# Mutations in a nanobody against a SWIM-type domain-containing protein

Target, from a SWIM-type domain-containing protein: MSSSYIGKVDKARRYAEEPDRVYIHTMEASFTGNHNTYRVGYHDGEWRCECAFFATRGICSHIMALQRMLDEMLAGQAAQEEAAV

Starting nanobody: DVQLVESGGGLVQPGGSLRLSCAASGFTFSRHVMGWFRQAPGKEREFIGAINSNGDTTKYADSEQGRFTISRDNSKNTLYLQMNSLRPEDTAVYYCAKIYNGTNNLWLIDLLAYWGQGTLVTVSS

A model of the two together, with the target as the first chain:
């Protein structure tokens, strides 16, 4: 077993504990709800979801759940730095 | 486990000052927008302001009149609210909030934040 390969595995273990090294630009996911599966998308601070609640309100439980799951990997997004209130 | 512990609340006379602190743990404090909210008796929770992750930019609610200053110390994982010229209508429970990353709209911040337990501020003569 190559020593360089073993070193890569060790580095990967360290990196996996440091989610703030990751900056997600674009993501698409299938979200399995109670009755349906929904396509959820993210692009540089903008979310979208196929569900009817998103179409009406611009937010949904699927998006809010993903924001919680991915919280550490989304740090530095434009919305956190410049919010219009 | 995310924890936000507010302190520094108490009884103060009108015109007085208080400095609130919020000790944070269980997340990467220096990578999160942090905010202050308050809830007066019988009223809805009200946004006071927010501060960006490095502390360079603050945003205050339109109703804020320059009496309150938000700051943070990332080396101590602590958020601050300096309140000056206090009035009886400032009586409320004050909450520290961690804003989840990826949030675009501060008008939804009640849904997109993790909340502390609050500290009571009473302004009375």
């Amino acid at each position: 077993m190559s020593s360089s390969y073993i070193g890569k595995v060790d580095k990967a273990r360290r990196y996996a504990e440091e989610p703030d090294r990751v900056y997600i630009h674009t993501m698409e996911a299938s979200f399995t709800g109670n009755h349906n599966t929904y396509r959820v998308g993210y692009h540089d601070g903008e979310w979208r979801c196929e569900c009817a609640f998103f179409a009406t309100r611009g937010i949904c439980s699927h998006i809010m759940a993903l924001q919680r799951m991915l919280d550490e990997m989304l740090a530095g997004q434009a919305a956190q730095e410049e919010a219009a209130v | 486990d995310v924890q936000l512990v507010e302190s520094g609340g108490g009884l103060v006379q009108p015109g007085g000052s208080l400095r609130l602190s919020c000790a944070a743990s269980g997340f990467t404090f220096s990578r999160h927008v942090m905010g202050w909210f308050r809830q007066a008796p019988g009223k809805e929770r009200e946004f006071i302001g927010a501060i960006n992750s490095n502390g360079d930019t603050t945003k205050y609610a339109d109703s804020e009149q320059g009496r309150f200053t938000i700051s943070r110390d990332n080396s101590k994982n602590t958020l601050y609210l300096q309140m000056n010229s206090l009035r009886p209508e400032d009586t409320a429970v004050y909450y520290c909030a961690k804003i989840y990353n990826g949030t675009n709209n501060l008008w939804l911040i009640d849904l997109l934040a993790y909340w502390g337990q609050g500290t009571l501020v009473t302004v009375s003569s």

The site is largely helical. The binder's CDR1 meets the target's acidic Asp20, Asp71 and Glu72, while CDR3 lies along target Met64, Gln67, Arg68, Asp71 and Leu74. Numbering is sequential along each chain.

All structures and effects on binding are computed estimates, not measurements. Each step mutates the parent sequence, the best binder so far.

## Arginine 31 to glutamine

Arginine 31 to glutamine, in CDR1, is predicted to be unfavorable to binding. Arg31 rests against target Asp20 and hydrogen-bonds to its backbone. The variant cannot be placed reliably, so loss of that contact is only a possible cause.

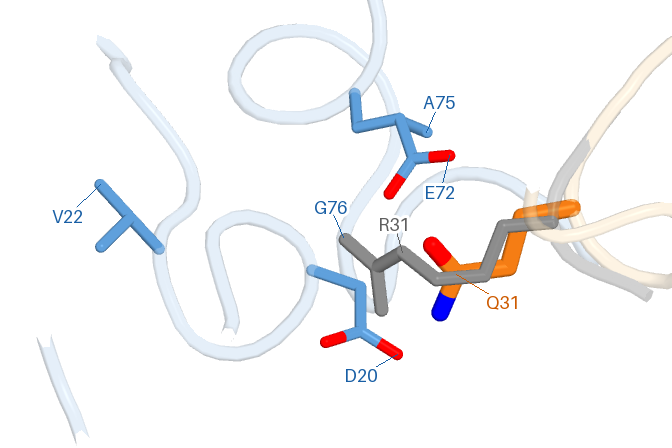
Arginine 31 (old, gray) to glutamine (new, orange), with target Asp20, Glu72 and Ala75 (blue). The close-ups each come from a single predicted structure, whose polar contacts are dashed; the text goes by what most predictions agree on, which may be fewer bonds.

## Phenylalanine 27 to histidine, arginine 31 to aspartate

Predicted binding after phenylalanine 27 to histidine and arginine 31 to aspartate is much weaker. Phe27 only grazes target Glu72, and the new pose is uncertain. Aspartate may be repelled by this acidic patch, but neither mutation is isolated.

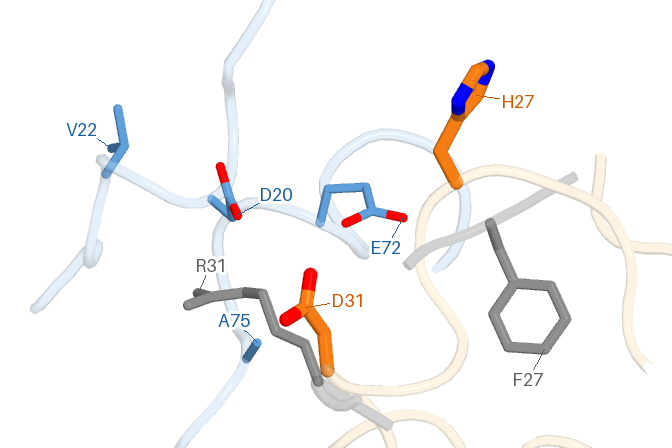
Phenylalanine 27 to histidine and arginine 31 to aspartate, overlaid on the parent pose near target Asp20 and Glu72.

## Asparagine 101 and threonine 103 to tyrosine

Mutating asparagine 101 and threonine 103 to tyrosine makes for a worse modelled binder. In CDR3, Asn101 hydrogen-bonds to target Asp71 and Gln80, whereas Thr103 makes little contact. No dependable pose emerges; the rings may be too bulky here.

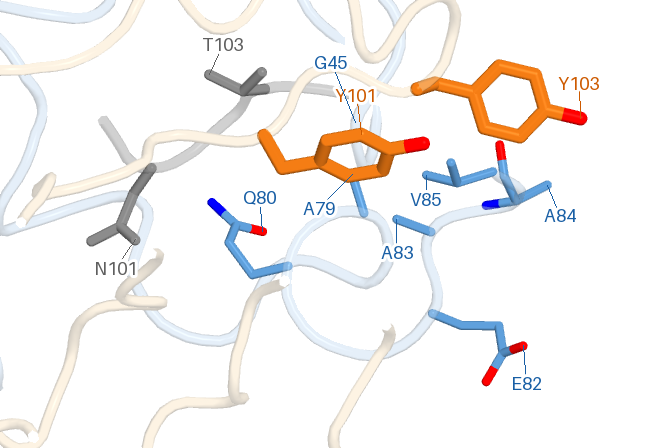
Asparagine 101 and threonine 103 to tyrosine, overlaid on the parent pose near target Ala79 and Gln80.

## Tyrosine 100 to asparagine, glycine 102 to alanine

With tyrosine 100 to asparagine and glycine 102 to alanine, computed affinity declines. Tyr100 lies against target Arg68 and Asp71, and the Gly102 backbone hydrogen-bonds to target Trp47 and Gln67. The new geometry is unresolved, but lost ring packing or crowding by the added methyl could contribute.

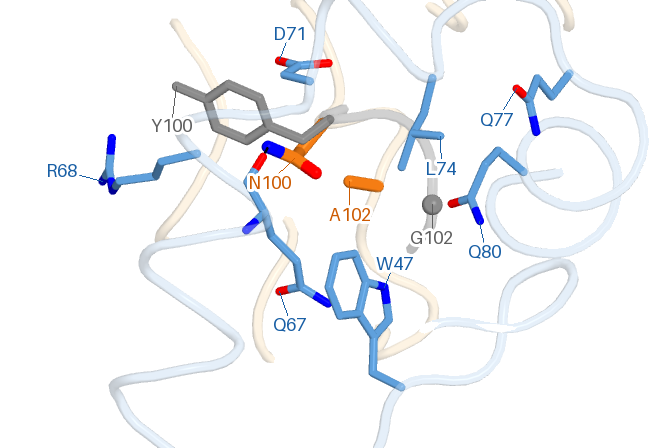
Tyrosine 100 to asparagine and glycine 102 to alanine, with target Trp47, Gln67, Arg68 and Asp71.

## Tryptophan 107 to arginine

After tryptophan 107 to arginine, predicted affinity is higher, and the mutation is carried forward. Neither residue at this CDR3 position steadily touches the target, so direct contacts do not explain the gain. Elsewhere, binder Thr28 gains a hydrogen bond to target Asp20, while binder Asn101 releases target Gln80.

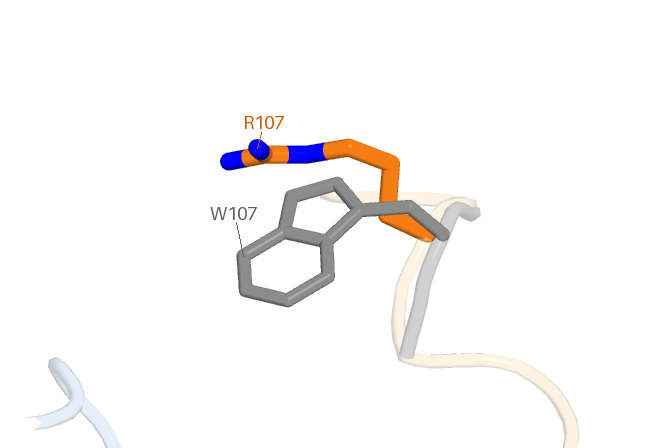
Tryptophan 107 to arginine, with no target residue close enough to draw.

## Asparagine 52 to tyrosine, leucine 108 to glycine

With asparagine 52 to tyrosine and leucine 108 to glycine, the binder is predicted to outperform the parent sequence, and both are kept. In CDR2, Tyr52 turns a glancing contact into packing against target Gln77, Ala78, Ala79 and Glu82. This plausibly outweighs losing the contact between Leu108 and target Ile59.

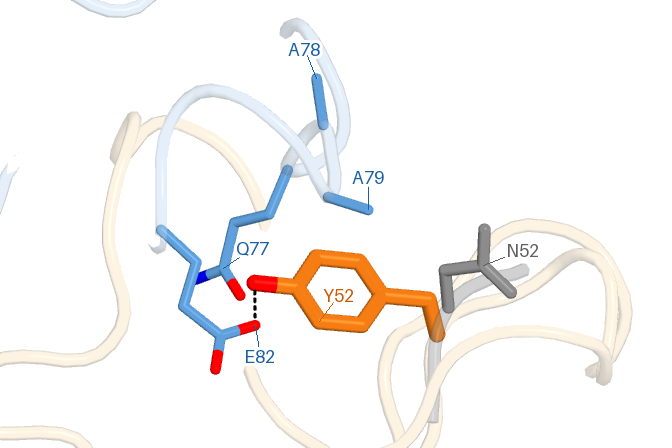
Asparagine 52 to tyrosine, with target Gln77, Ala78, Ala79 and Glu82.

## Arginine 31 to asparagine, glycine 108 to phenylalanine

Arginine 31 to asparagine with glycine 108 to phenylalanine appears favorable to modelled binding, and both join the parent sequence. Phe108 covers target loop residues Gly58 and Ile59, and binder Arg107 now hydrogen-bonds to the backbone of target Arg57. Asn31 gives up target Asp20, so the new hydrophobic packing is the likelier cause, although it is not tested alone.

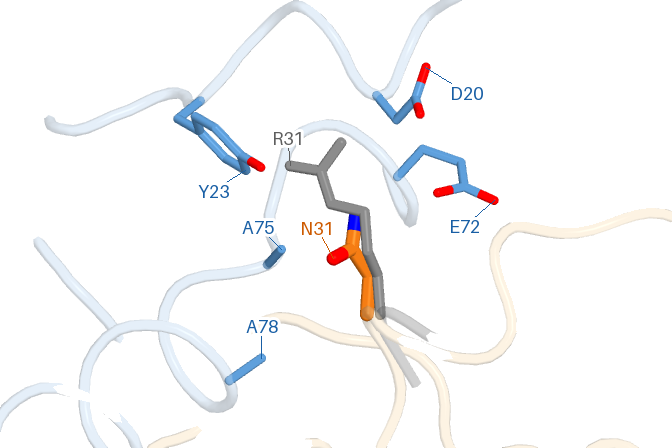
Arginine 31 to asparagine, with target Asp20, Glu72 and Ala75.

## Asparagine 31 to arginine, tyrosine 100 to leucine

Expected binding after asparagine 31 to arginine and tyrosine 100 to leucine is much weaker. Arg31 regains target Asp20, and Leu100 meets target Gln67, Arg68 and Asp71 just as tyrosine does. The contacts leave the drop unexplained, though a flat ring may fit this helix better.

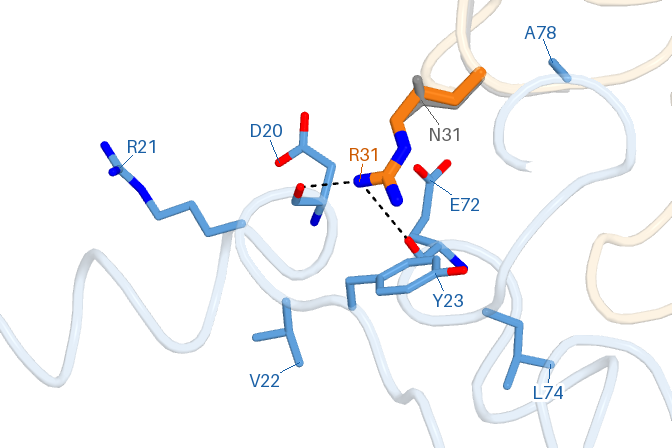
Asparagine 31 to arginine, with target Asp20 and Glu72.

## Histidine 32 to tyrosine

Histidine 32 to tyrosine makes for a far worse predicted binder. Tyr32 keeps the hydrogen bond to target Asp71, but binder Thr28 loses its hydrogen bonds to target Glu72, and binder Val33 leaves target Gln77. The larger ring probably displaces its CDR1 neighbors.

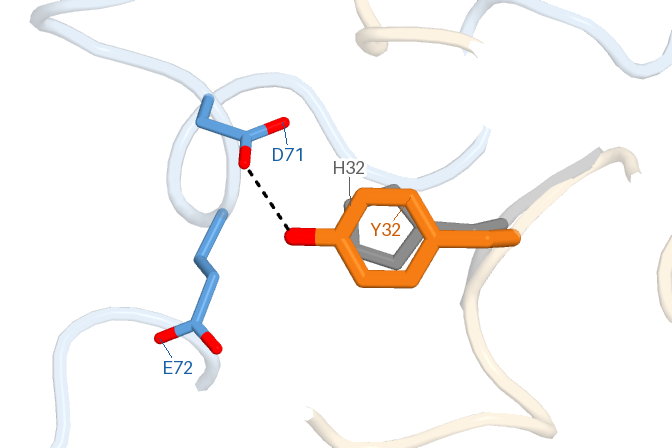
Histidine 32 to tyrosine, with target Asp71 and Glu72.

## Serine 53 to valine, leucine 111 to phenylalanine

With serine 53 to valine and leucine 111 to phenylalanine, computed affinity falls sharply. Val53 reaches target Gly76, and Phe111 adds packing against target Arg68 while retaining Met64. However, the pose shifts, and hydrogen bonds from binder Asn101 to target Gln67 and binder Arg107 to target Arg57 disappear. The added bulk seems to cost more than it gains.

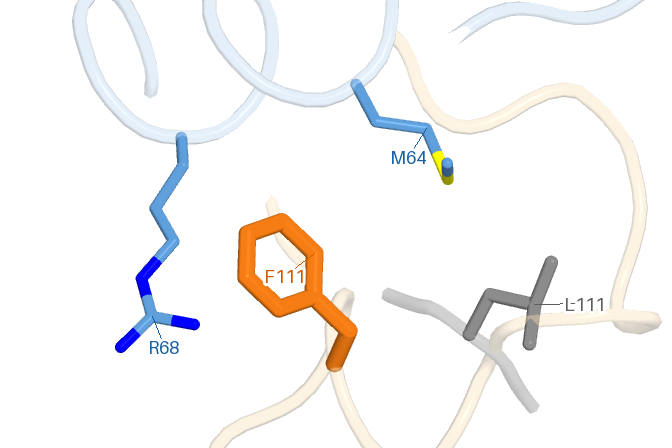
Leucine 111 to phenylalanine, with the parent overlaid on the new pose near target Met64 and Arg68.

## Asparagine 54 to aspartate

After asparagine 54 to aspartate, predicted affinity is about the same, and the parent sequence stays. Neither side chain at this CDR2 position holds a target contact, which may be why the added charge matters little.

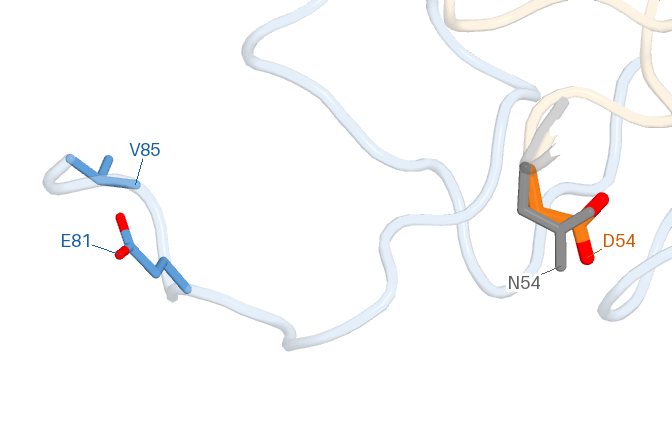
Asparagine 54 to aspartate, with target Glu81 and Val85.

## Threonine 57 to arginine, asparagine 101 to leucine

With threonine 57 to arginine and asparagine 101 to leucine, the modelled binder underperforms the parent sequence. Binder position 57 makes no lasting contact either way. Leu101 loses the hydrogen bonds to target Gln67 and Asp71, the pose moves, and binder Gly102 releases target Trp47, suggesting that position 101 is responsible.

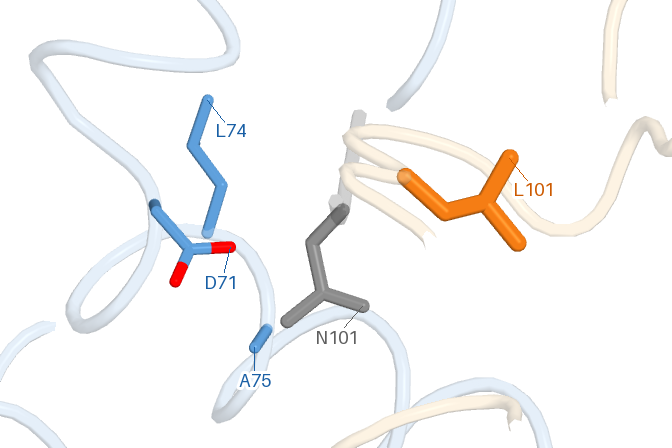
Asparagine 101 to leucine, with target Asp71, Leu74 and Ala75.

## Asparagine 54 to glutamine

Asparagine 54 to glutamine seems inconsequential for predicted binding and is not kept. The longer amide also finds no steady partner on the target.

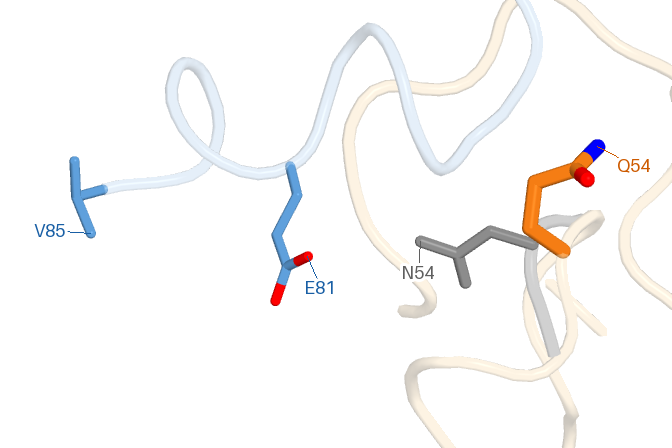
Asparagine 54 to glutamine, with target Glu81 and Val85.

## Asparagine 101 to valine

Computed binding after asparagine 101 to valine is much weaker. Valine still touches target Leu74, and its backbone still bonds to target Asp71, but the hydrogen bonds to the target's Asp71 backbone and Gln67 are gone. This single mutation suggests that hydrophobic packing cannot replace the amide.

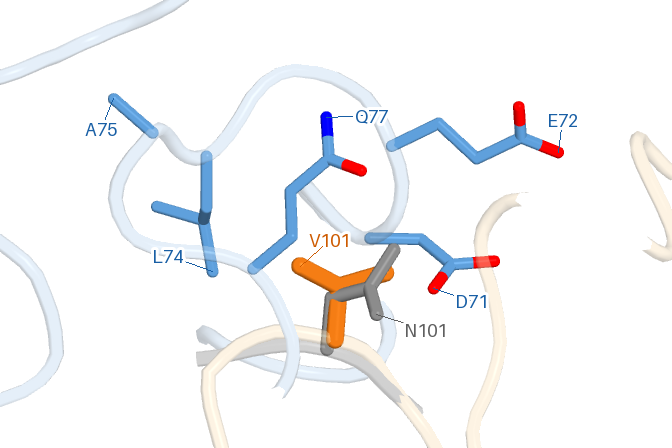
Asparagine 101 to valine, with target Asp71, Leu74 and Gln77.

## Tyrosine 52 to methionine, leucine 112 to glutamate

Tyrosine 52 to methionine with leucine 112 to glutamate makes for a far worse predicted binder. In the parent sequence, Tyr52 now rests against target Glu81, and Leu112 against target Met64 and Gln67. The variant's placement is uncertain; removing the ring or putting a charge beside Met64 could each hurt.

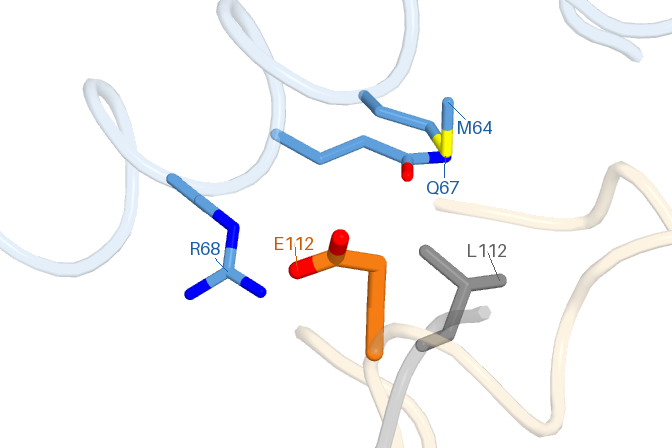
Leucine 112 to glutamate, with target Met64, Gln67 and Arg68.

## Asparagine 31 to isoleucine, asparagine 105 to leucine

With asparagine 31 to isoleucine and asparagine 105 to leucine, modelled affinity declines steeply. Both asparagines only brush the target. Ile31 settles against target Ala75 and Ala79, while Leu105 finds no stable contact. The binder shifts and its Asn101 loses the hydrogen bonds to target Asp71, a likely source of the penalty.

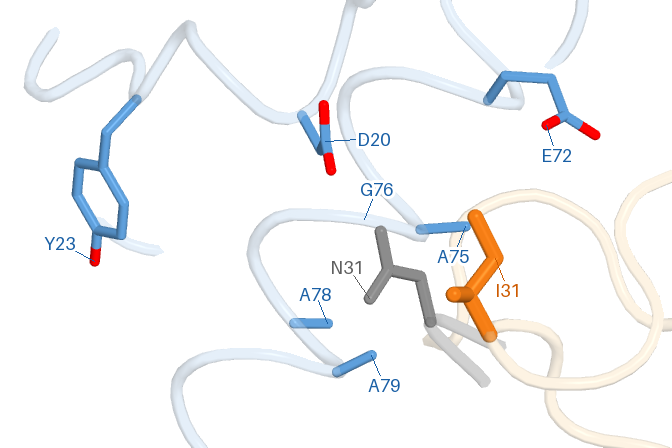
Asparagine 31 to isoleucine, with target Glu72, Ala75 and Ala79.

## Asparagine 101 to isoleucine, glycine 102 to serine

After asparagine 101 to isoleucine and glycine 102 to serine, expected affinity is far lower. Ile101 retains contact with target Leu74, but the pose changes and the pair's hydrogen bonds to target Trp47, Gln67 and Asp71 vanish. CDR3 appears to lose its anchor.

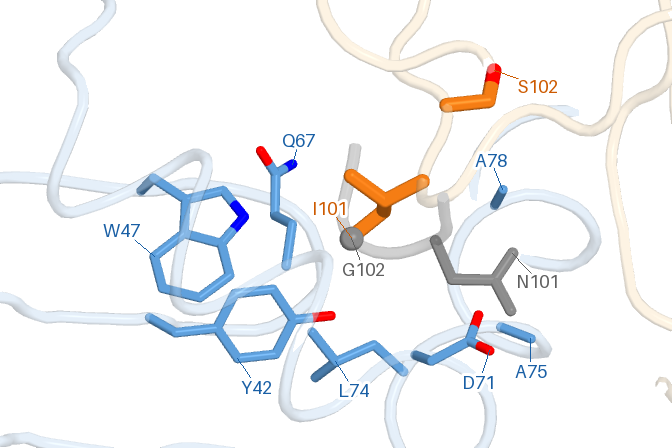
Asparagine 101 to isoleucine and glycine 102 to serine, with target Trp47, Gln67, Asp71 and Leu74.

## The final design and what the target favors

Best sequence overall: DVQLVESGGGLVQPGGSLRLSCAASGFTFSNHVMGWFRQAPGKEREFIGAIYSNGDTTKYADSEQGRFTISRDNSKNTLYLQMNSLRPEDTAVYYCAKIYNGTNNLRFIDLLAYWGQGTLVTVSS

It carries arginine 31 to asparagine, asparagine 52 to tyrosine, tryptophan 107 to arginine and leucine 108 to phenylalanine, and is predicted to bind far better than the start.

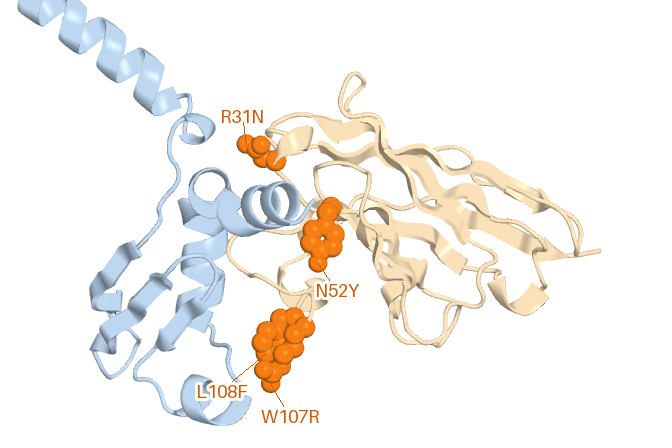
The final complex, with the target pale blue, the binder pale orange and side chains that differ from the start as orange spheres.

The predictions favor a polar core around target Asp71, which hydrogen-bonds with binder His32 and Asn101 and forms a salt bridge with binder Lys98. Single mutations support histidine at 32 and the small amide at 101. Nearby, binder Thr28 holds target Glu72, and paired mutations suggest keeping an aromatic ring at binder position 100 and glycine at 102.

Around this core, the predictions favor arginine over tryptophan at binder position 107. Less directly, they support aromatic rings at 52 and 108, facing target Glu81 and Ile59, and leucines at 111 and 112 against target Met64. Binder position 54 tolerates both polar replacements tried.

They disfavor hydrophobic residues at binder position 101, a larger ring at 32 and, more tentatively, acids at 31 or 112. Extra packing tends not to pay when it shifts the pose and breaks the CDR3 hydrogen bonds.